# Designing an antibody Fv against a Dabb family protein

The target is a Dabb family protein: MFIHGFLFRWQPGATEEQIARAQREILAFQGVIPGLREVHVGENLADNKGDYTFAGVMIFESKEIYAGYSAHPAHQALLQWLMPLIEPIEFDLEG

The starting Fv, numbered sequentially along each chain: VH: EVQLVESGGGLVQPGGSLKLSCAASGFTFSKYLMNWVRQAPGKGLEWVARIRPKKLLYDTYYADSVKDRFTISRDDSKNTAYLQMNNLKTEDTAVYYCARADIEYNYALDYWGQGTLVTVSS VL: QTVVTQEPSLTVSPGGTVTLTCGSSTGALTDGHNVNWVQQKPGQAPRGLIGSTKNRLSGTPARFSGSLLGGKAALTLSGVQPEDEAEYYCLLVEPYTVVFGGGTKLTVL

Predicted complex (target, then binder):
Amino acid sequence: MFIHGFLFRWQPGATEEQIARAQREILAFQGVIPGLREVHVGENLADNKGDYTFAGVMIFESKEIYAGYSAHPAHQALLQWLMPLIEPIEFDLEG
Amino acid sequence: EVQLVESGGGLVQPGGSLKLSCAASGFTFSKYLMNWVRQAPGKGLEWVARIRPKKLLYDTYYADSVKDRFTISRDDSKNTAYLQMNNLKTEDTAVYYCARADIEYNYALDYWGQGTLVTVSS
Amino acid sequence: QTVVTQEPSLTVSPGGTVTLTCGSSTGALTDGHNVNWVQQKPGQAPRGLIGSTKNRLSGTPARFSGSLLGGKAALTLSGVQPEDEAEYYCLLVEPYTVVFGGGTKLTVL
Repeated sequence: MFIHGFLFRWQPGATEEQIARAQREILAFQGVIPGLREVHVGENLADNKGDYTFAGVMIFESKEIYAGYSAHPAHQALLQWLMPLIEPIEFDLEG
Repeated sequence: EVQLVESGGGLVQPGGSLKLSCAASGFTFSKYLMNWVRQAPGKGLEWVARIRPKKLLYDTYYADSVKDRFTISRDDSKNTAYLQMNNLKTEDTAVYYCARADIEYNYALDYWGQGTLVTVSS
Repeated sequence: QTVVTQEPSLTVSPGGTVTLTCGSSTGALTDGHNVNWVQQKPGQAPRGLIGSTKNRLSGTPARFSGSLLGGKAALTLSGVQPEDEAEYYCLLVEPYTVVFGGGTKLTVL
């Protein structure tokens, strides 16, 4: 298993509608990418989250499957509008 | 055994409306993505709409050809998906199939119903 | 607007091997893409054969295999049987849409 995790800090001016859009578009990959087993994304409920109010975990069968997701045109389209609105921290684990 | 049974097809005039139902049994309906796919007489398969399960926020998606005229919905307590079709046109004439898709393992339109015929004619 | 392209028709002898292809207008298909193959016999409802590009679904005979070939998805039938005469659709699963190819009519002679 390859676990791709991320935390977002939102830039000033990001709207609730944009945050909901990010959740929906990330969830939309469930069932699209072969070997993407689980997608969990939404509000970060941790007490010690600081400004990282949005979090997600995507569980892939392998690092190779994650590479396919990373290169997918729909993922690139998501990043085009999303990246200017966020400061991400990512964590990747092998389980 | 997995079963999908469509109903509600019939003859309707242009500009009319119909509501199709897809009754499901033999699986945990609430975990599956549901699709409507149509086939005009003598033609190929055309995807119409899909609705995601609750886990994916019940998000709906439509083919451009039916956008703003058709509404897909589901009632997980009744194991049923629906297609509300408004402002029907002659080009909507087709057999309408429902099909499920698993979002965790196969990612496939594996089981299909037998279809219900919708005829839009003056 | 994504277009998915299949051969309109193919012919194969019983016991022979045939490969159907499925291409996308947006570029090469890779392991990050999800292609299904669906069989529709004359007068019948469709049924799923292959999911996730390569995975045989329950009830799909072992003579059917899915693969990637030269940037296209491929369905290979080895040891074709008369009952394999059907129309075969590929479809590409996208985040928001599903795109069917035009279908390949397979004739077994």

All structures and binding outcomes here are computed predictions, untested by experiment.

## Around target Val32

Light-chain Pro95 rests against target Ala28, Phe29, Val32 and Ala74. Is binding preserved with phenylalanine in its place?

Prediction: No, it is greatly reduced, and the starting design stays. No reliable bound arrangement emerges, perhaps because the aromatic ring is too bulky here.

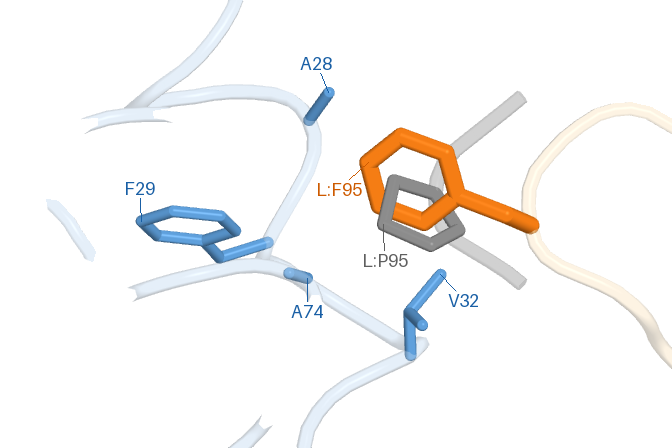
Phenylalanine (orange) in place of light-chain Pro95 (gray), with target Ala28, Phe29, Val32 and Ala74 (blue). Throughout, dashed lines are the polar contacts of just the one model drawn; the text goes by what most predictions agree on, which may be fewer bonds.

Heavy-chain Tyr107 touches target Gly31 and Pro34 and hydrogen-bonds to the Leu36 backbone, while light-chain Val93 touches target Val32. With serine in place of Tyr107 and isoleucine in place of Val93, does the design keep, gain or lose binding?

Prediction: It likely gains binding, and both mutations carry forward. Serine hydrogen-bonds to the target Gly31 backbone, and isoleucine still meets target Val32, possibly more snugly. Either could be responsible.

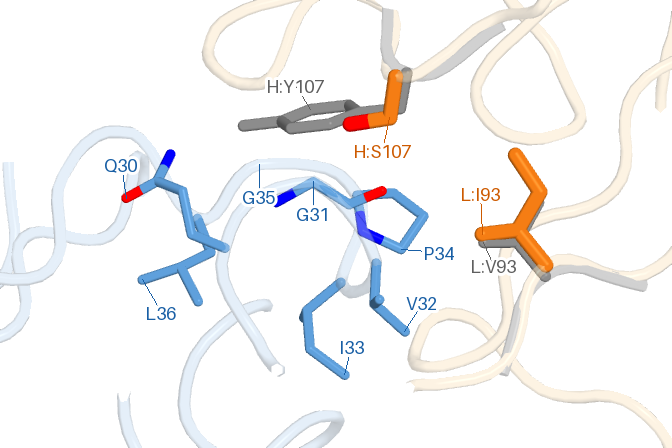
Serine in place of heavy-chain Tyr107 and isoleucine in place of light-chain Val93, with target Gln30 through Leu36.

Light-chain Asn34 now hydrogen-bonds to the target Val32 backbone and touches target Pro34. Does aspartate in its place weaken the interaction?

Prediction: Yes, severely, and the mutation is dropped. The complex cannot be modelled with confidence. Aspartate lacks the amide's hydrogen-bond donor and probably sets a negative charge against backbone oxygens.

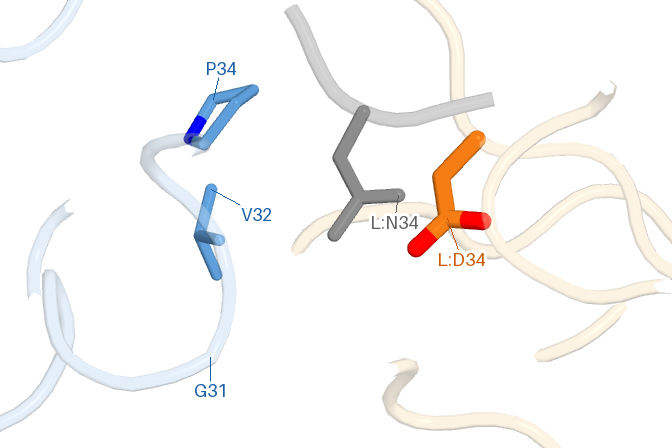
Aspartate in place of light-chain Asn34, with target Gly31, Val32 and Pro34.

Heavy-chain Tyr105 grazes target Arg37, and light-chain Ile93 lies against target Val32. Does serine in place of Tyr105, with glutamine in place of Ile93, reduce binding?

Prediction: No, binding roughly holds, but neither mutation is kept. Serine makes no lasting contact, and glutamine only brushes target Val32. Contacts gained elsewhere may offset the losses.

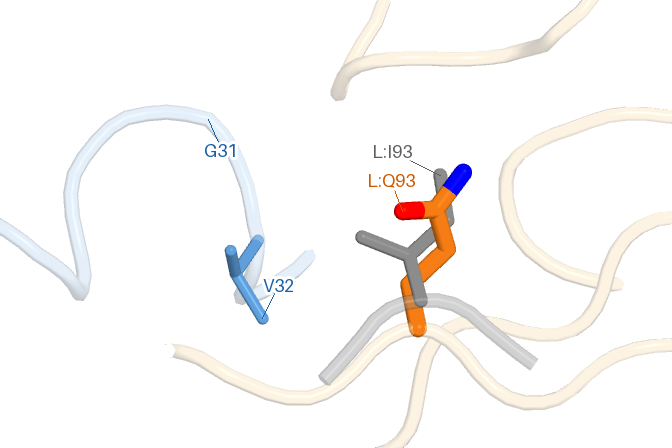
Glutamine in place of light-chain Ile93, with target Gly31 and Val32.

In the best design so far, light-chain Pro95 contacts target Val32 and Ala74. Is isoleucine in its place expected to enhance or reduce affinity?

Prediction: It should enhance affinity, and it is kept. Isoleucine retains both contacts and reaches target Phe29. A branched aliphatic side chain seems to fill this hydrophobic patch better than proline, without phenylalanine's bulk.

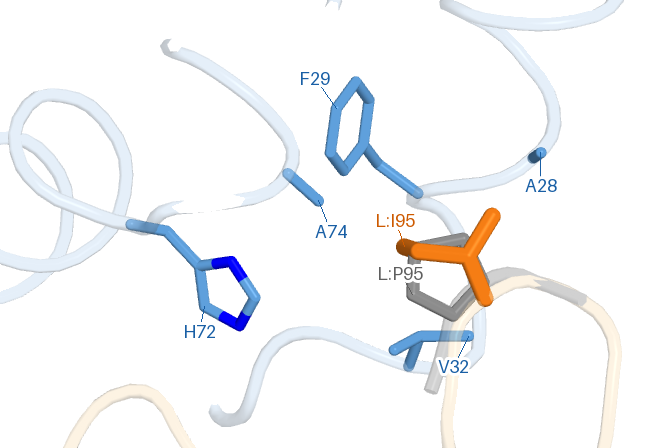
Isoleucine in place of light-chain Pro95, with target Phe29, Val32 and Ala74.

## CDR-H3 and its neighboring loops

Heavy-chain Ser107 touches target Gly31, while light-chain Asn55 has no stable target contact. Is binding preserved with glutamine in place of Ser107 and threonine in place of Asn55?

Prediction: No, it is reduced, and both are dropped. Glutamine bonds to the target Gln30 backbone, and threonine stays out of contact. Rearrangements elsewhere may explain the decline, including light-chain Ser52 leaving target Pro34.

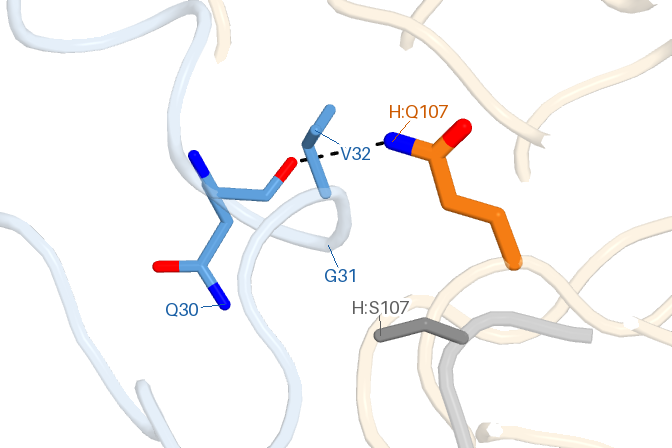
Glutamine in place of heavy-chain Ser107, with target Gln30, Gly31 and Val32.

With only glutamine in place of heavy-chain Ser107, beside target Gly31, is binding likely to be kept, gained or lost?

Prediction: Some binding is likely lost, so serine stays. Glutamine bonds to the backbone of target Ile33 and Leu36, but the heavy-chain Ile103 backbone loses its bond to target Gln30. Accommodating the longer side chain may strain the loop.

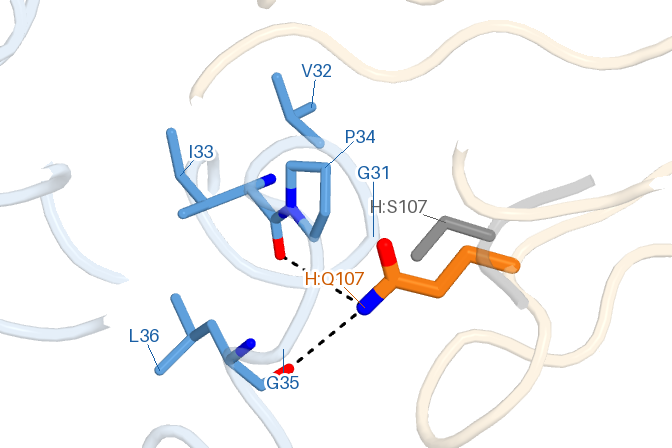
Glutamine in place of heavy-chain Ser107, with target Gly31 through Leu36.

Heavy-chain Lys55 bonds to target Gln30 and Val39, heavy-chain Leu57 touches target Leu27, and heavy-chain Asp59 skims target Arg24. Light-chain Asn34 meets target Val32 and Pro34. Does combining threonine in place of Lys55, glutamine in place of Leu57, glutamate in place of Asp59 and leucine in place of Asn34 weaken the interaction?

Prediction: Yes, greatly, and none is kept. No dependable complex emerges. Lost hydrogen bonds and hydrophobic contact are plausible causes, but no single mutation can be blamed.

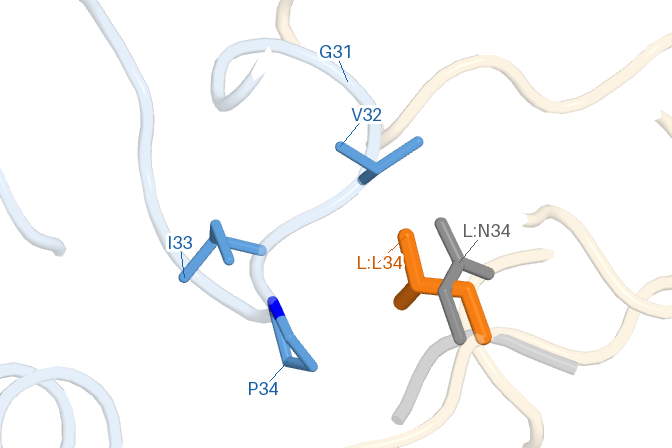
Leucine in place of light-chain Asn34, with target Gly31 through Pro34.

Heavy-chain Leu33 makes no lasting target contact, and heavy-chain Ser107 touches target Gly31. Does isoleucine in place of Leu33, with glutamine in place of Ser107, reduce binding?

Prediction: No, binding increases, and both carry forward. Glutamine again bonds to the backbone of target Ile33 and Leu36, and the light-chain Gly32 backbone gains a bond to target His72. Since glutamine alone fares worse, the new isoleucine makes the difference here. It has no steady target contact, so it may help position neighboring loops.

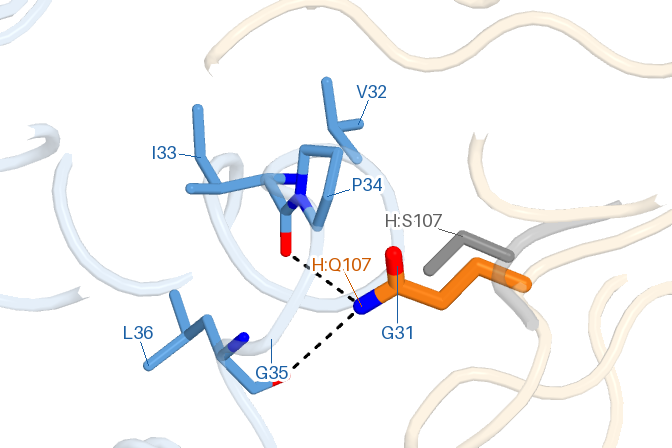
Glutamine in place of heavy-chain Ser107, with target Gly31, Ile33 and Leu36.

## Target Gln30, Gly31 and the interface margins

Heavy-chain Ile103 touches target Gln30 and shares a backbone-to-backbone hydrogen bond with target Gly31. Is proline in its place expected to enhance or reduce affinity?

Prediction: Neither, so isoleucine stays. The backbone bond survives, which may explain the tolerance, although the target Gln30 contact goes and heavy-chain Lys55 loses its hydrogen bonds.

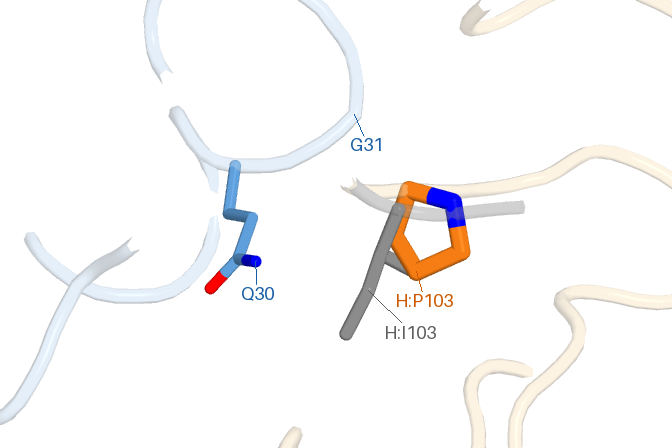
Proline in place of heavy-chain Ile103, with target Gln30 and Gly31.

Light-chain Thr97 has no persistent contact with the target. Is binding preserved with glycine in its place?

Prediction: No, it is reduced, and threonine stays. Glycine is also out of contact, but light-chain bonds to target His72 and Val32 disappear while other contacts form. Glycine may loosen CDR-L3 and shift its neighbors.

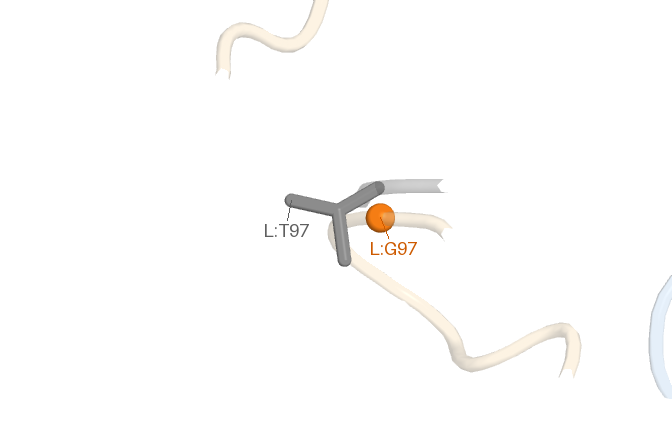
Glycine in place of light-chain Thr97, with no target residue close enough to draw.

Heavy-chain Ile103 meets target Gln30 and Gly31, and light-chain Glu94 grazes target Val32. With proline in place of Ile103 and glutamine in place of Glu94, does the design keep, gain or lose binding?

Prediction: It likely keeps it, and the best design so far is unchanged. Proline retains the backbone bond, and glutamine only brushes target Val32, suggesting that the removed charge matters little.

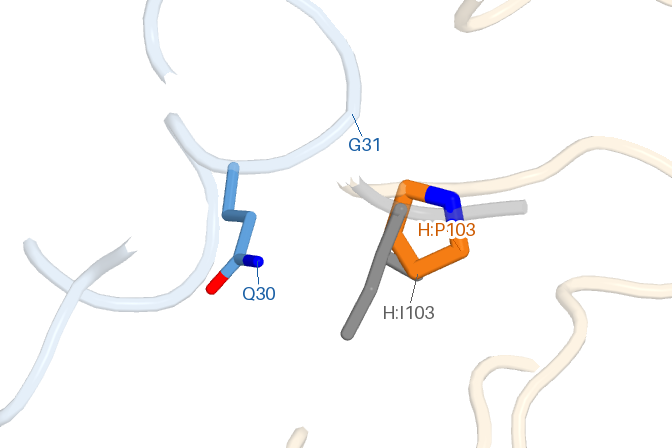
Proline in place of heavy-chain Ile103, beside target Gln30 and Gly31.

Heavy-chain Ala101 and light-chain Asn55 lack steady target contacts. Does glutamine in place of Ala101 and threonine in place of Asn55, combined with proline in place of heavy-chain Ile103 and glutamine in place of light-chain Glu94, weaken the interaction?

Prediction: No, it tightens, and all four carry forward. Heavy-chain Gln101, heavy-chain Pro103 and light-chain Asn34 all bond to the target Gly31 backbone. Comparison with the previous trial points to the two added mutations. The new bond from heavy-chain Gln101 is the likelier cause, though its effect is not separated from the threonine's.

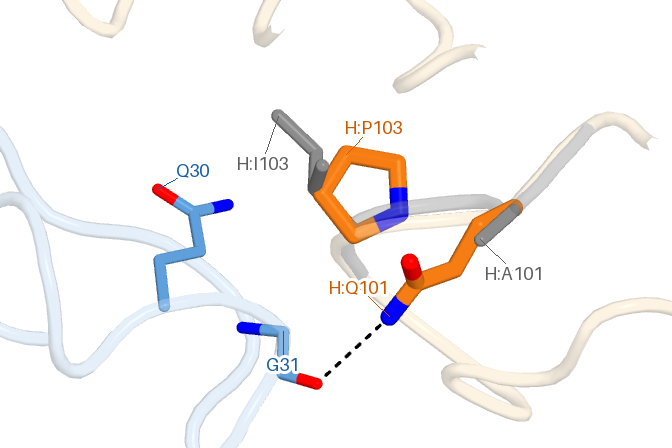
Proline in place of heavy-chain Ile103 and glutamine in place of heavy-chain Ala101, with target Gln30 and Gly31.

## Heavy-chain contacts with the target's helix and loop

Heavy-chain Asp59 lies against Arg24 on a target helix. Does lysine in its place reduce binding?

Prediction: Yes, sharply, so aspartate stays. The new lysine finds no stable contact, and heavy-chain Lys55 loses its bonds to target Gln30 and Val39. The charge reversal probably turns attraction to the arginine into repulsion.

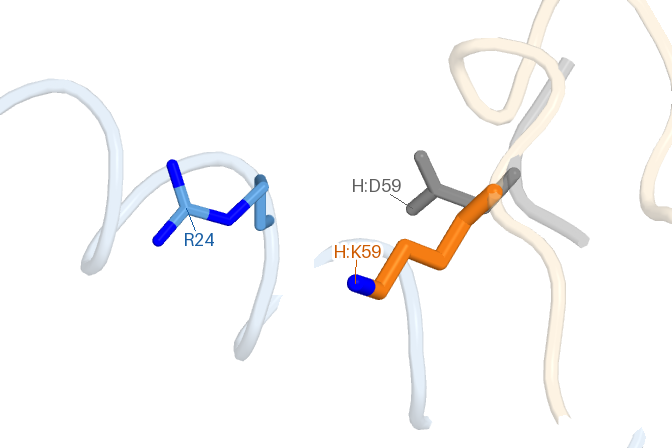
Lysine in place of heavy-chain Asp59, with target Arg24.

Heavy-chain Gln107 touches target Gly31 and bonds to target Ile33 and Leu36, while light-chain Val98 has no lasting contact. Is glycine in place of Gln107, with alanine in place of Val98, expected to enhance or reduce affinity?

Prediction: It should reduce affinity, and both are dropped. Glycine scarcely reaches target Gly31 and loses glutamine's hydrogen bonds. That may explain the decline, although alanine, still out of contact, could contribute indirectly.

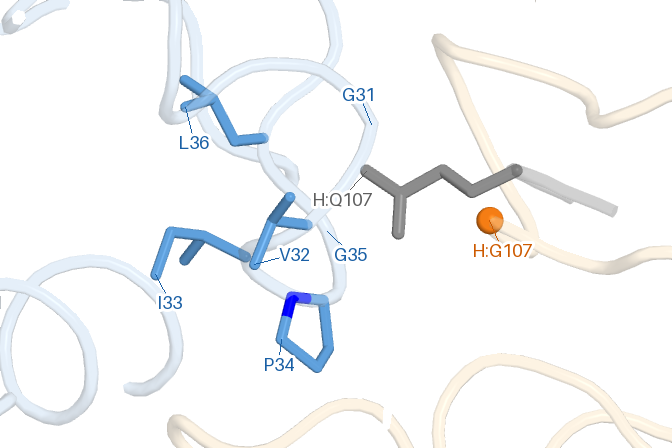
Glycine in place of heavy-chain Gln107, with target Gly31 through Leu36.

## The whole interface

The best design overall, predicted to bind far better than the start, carries heavy-chain Ile33, Gln101, Pro103 and Gln107 and light-chain Thr55, Ile93, Gln94 and Ile95.

Its sequence: VH: EVQLVESGGGLVQPGGSLKLSCAASGFTFSKYIMNWVRQAPGKGLEWVARIRPKKLLYDTYYADSVKDRFTISRDDSKNTAYLQMNNLKTEDTAVYYCARQDPEYNQALDYWGQGTLVTVSS VL: QTVVTQEPSLTVSPGGTVTLTCGSSTGALTDGHNVNWVQQKPGQAPRGLIGSTKTRLSGTPARFSGSLLGGKAALTLSGVQPEDEAEYYCLLIQIYTVVFGGGTKLTVL

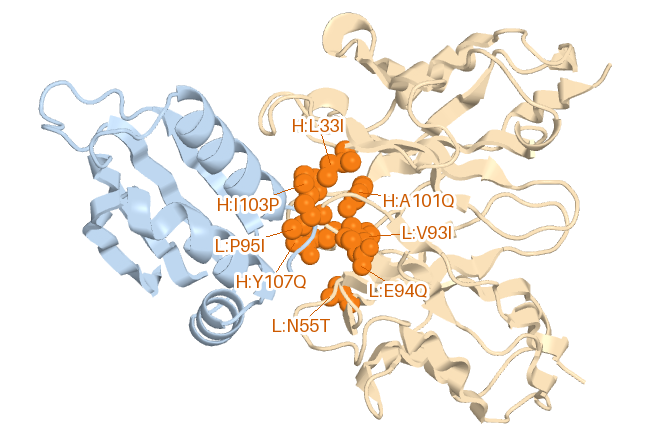
The final complex, with the target pale blue, the binder pale orange and side chains that differ from the start as orange spheres.

The predictions favor neutral hydrogen-bond donors facing the target backbone from Gly31 to Leu36, supplied by light-chain Asn34 and heavy-chain Gln101 and Gln107. The last of these improves on serine only when paired with heavy-chain Ile33. They also favor aliphatic side chains on hydrophobic patches, notably light-chain Ile95 against target Phe29 and Val32, while heavy-chain Leu56 and Leu57 cover target Leu27. Opposite target Arg24, they favor the negative charge of heavy-chain Asp59.

They argue against a bulky aromatic at light-chain position 95, an acid at light-chain position 34, a positive charge at heavy-chain position 59, and glycine at light-chain position 97 or, less certainly, heavy-chain position 107.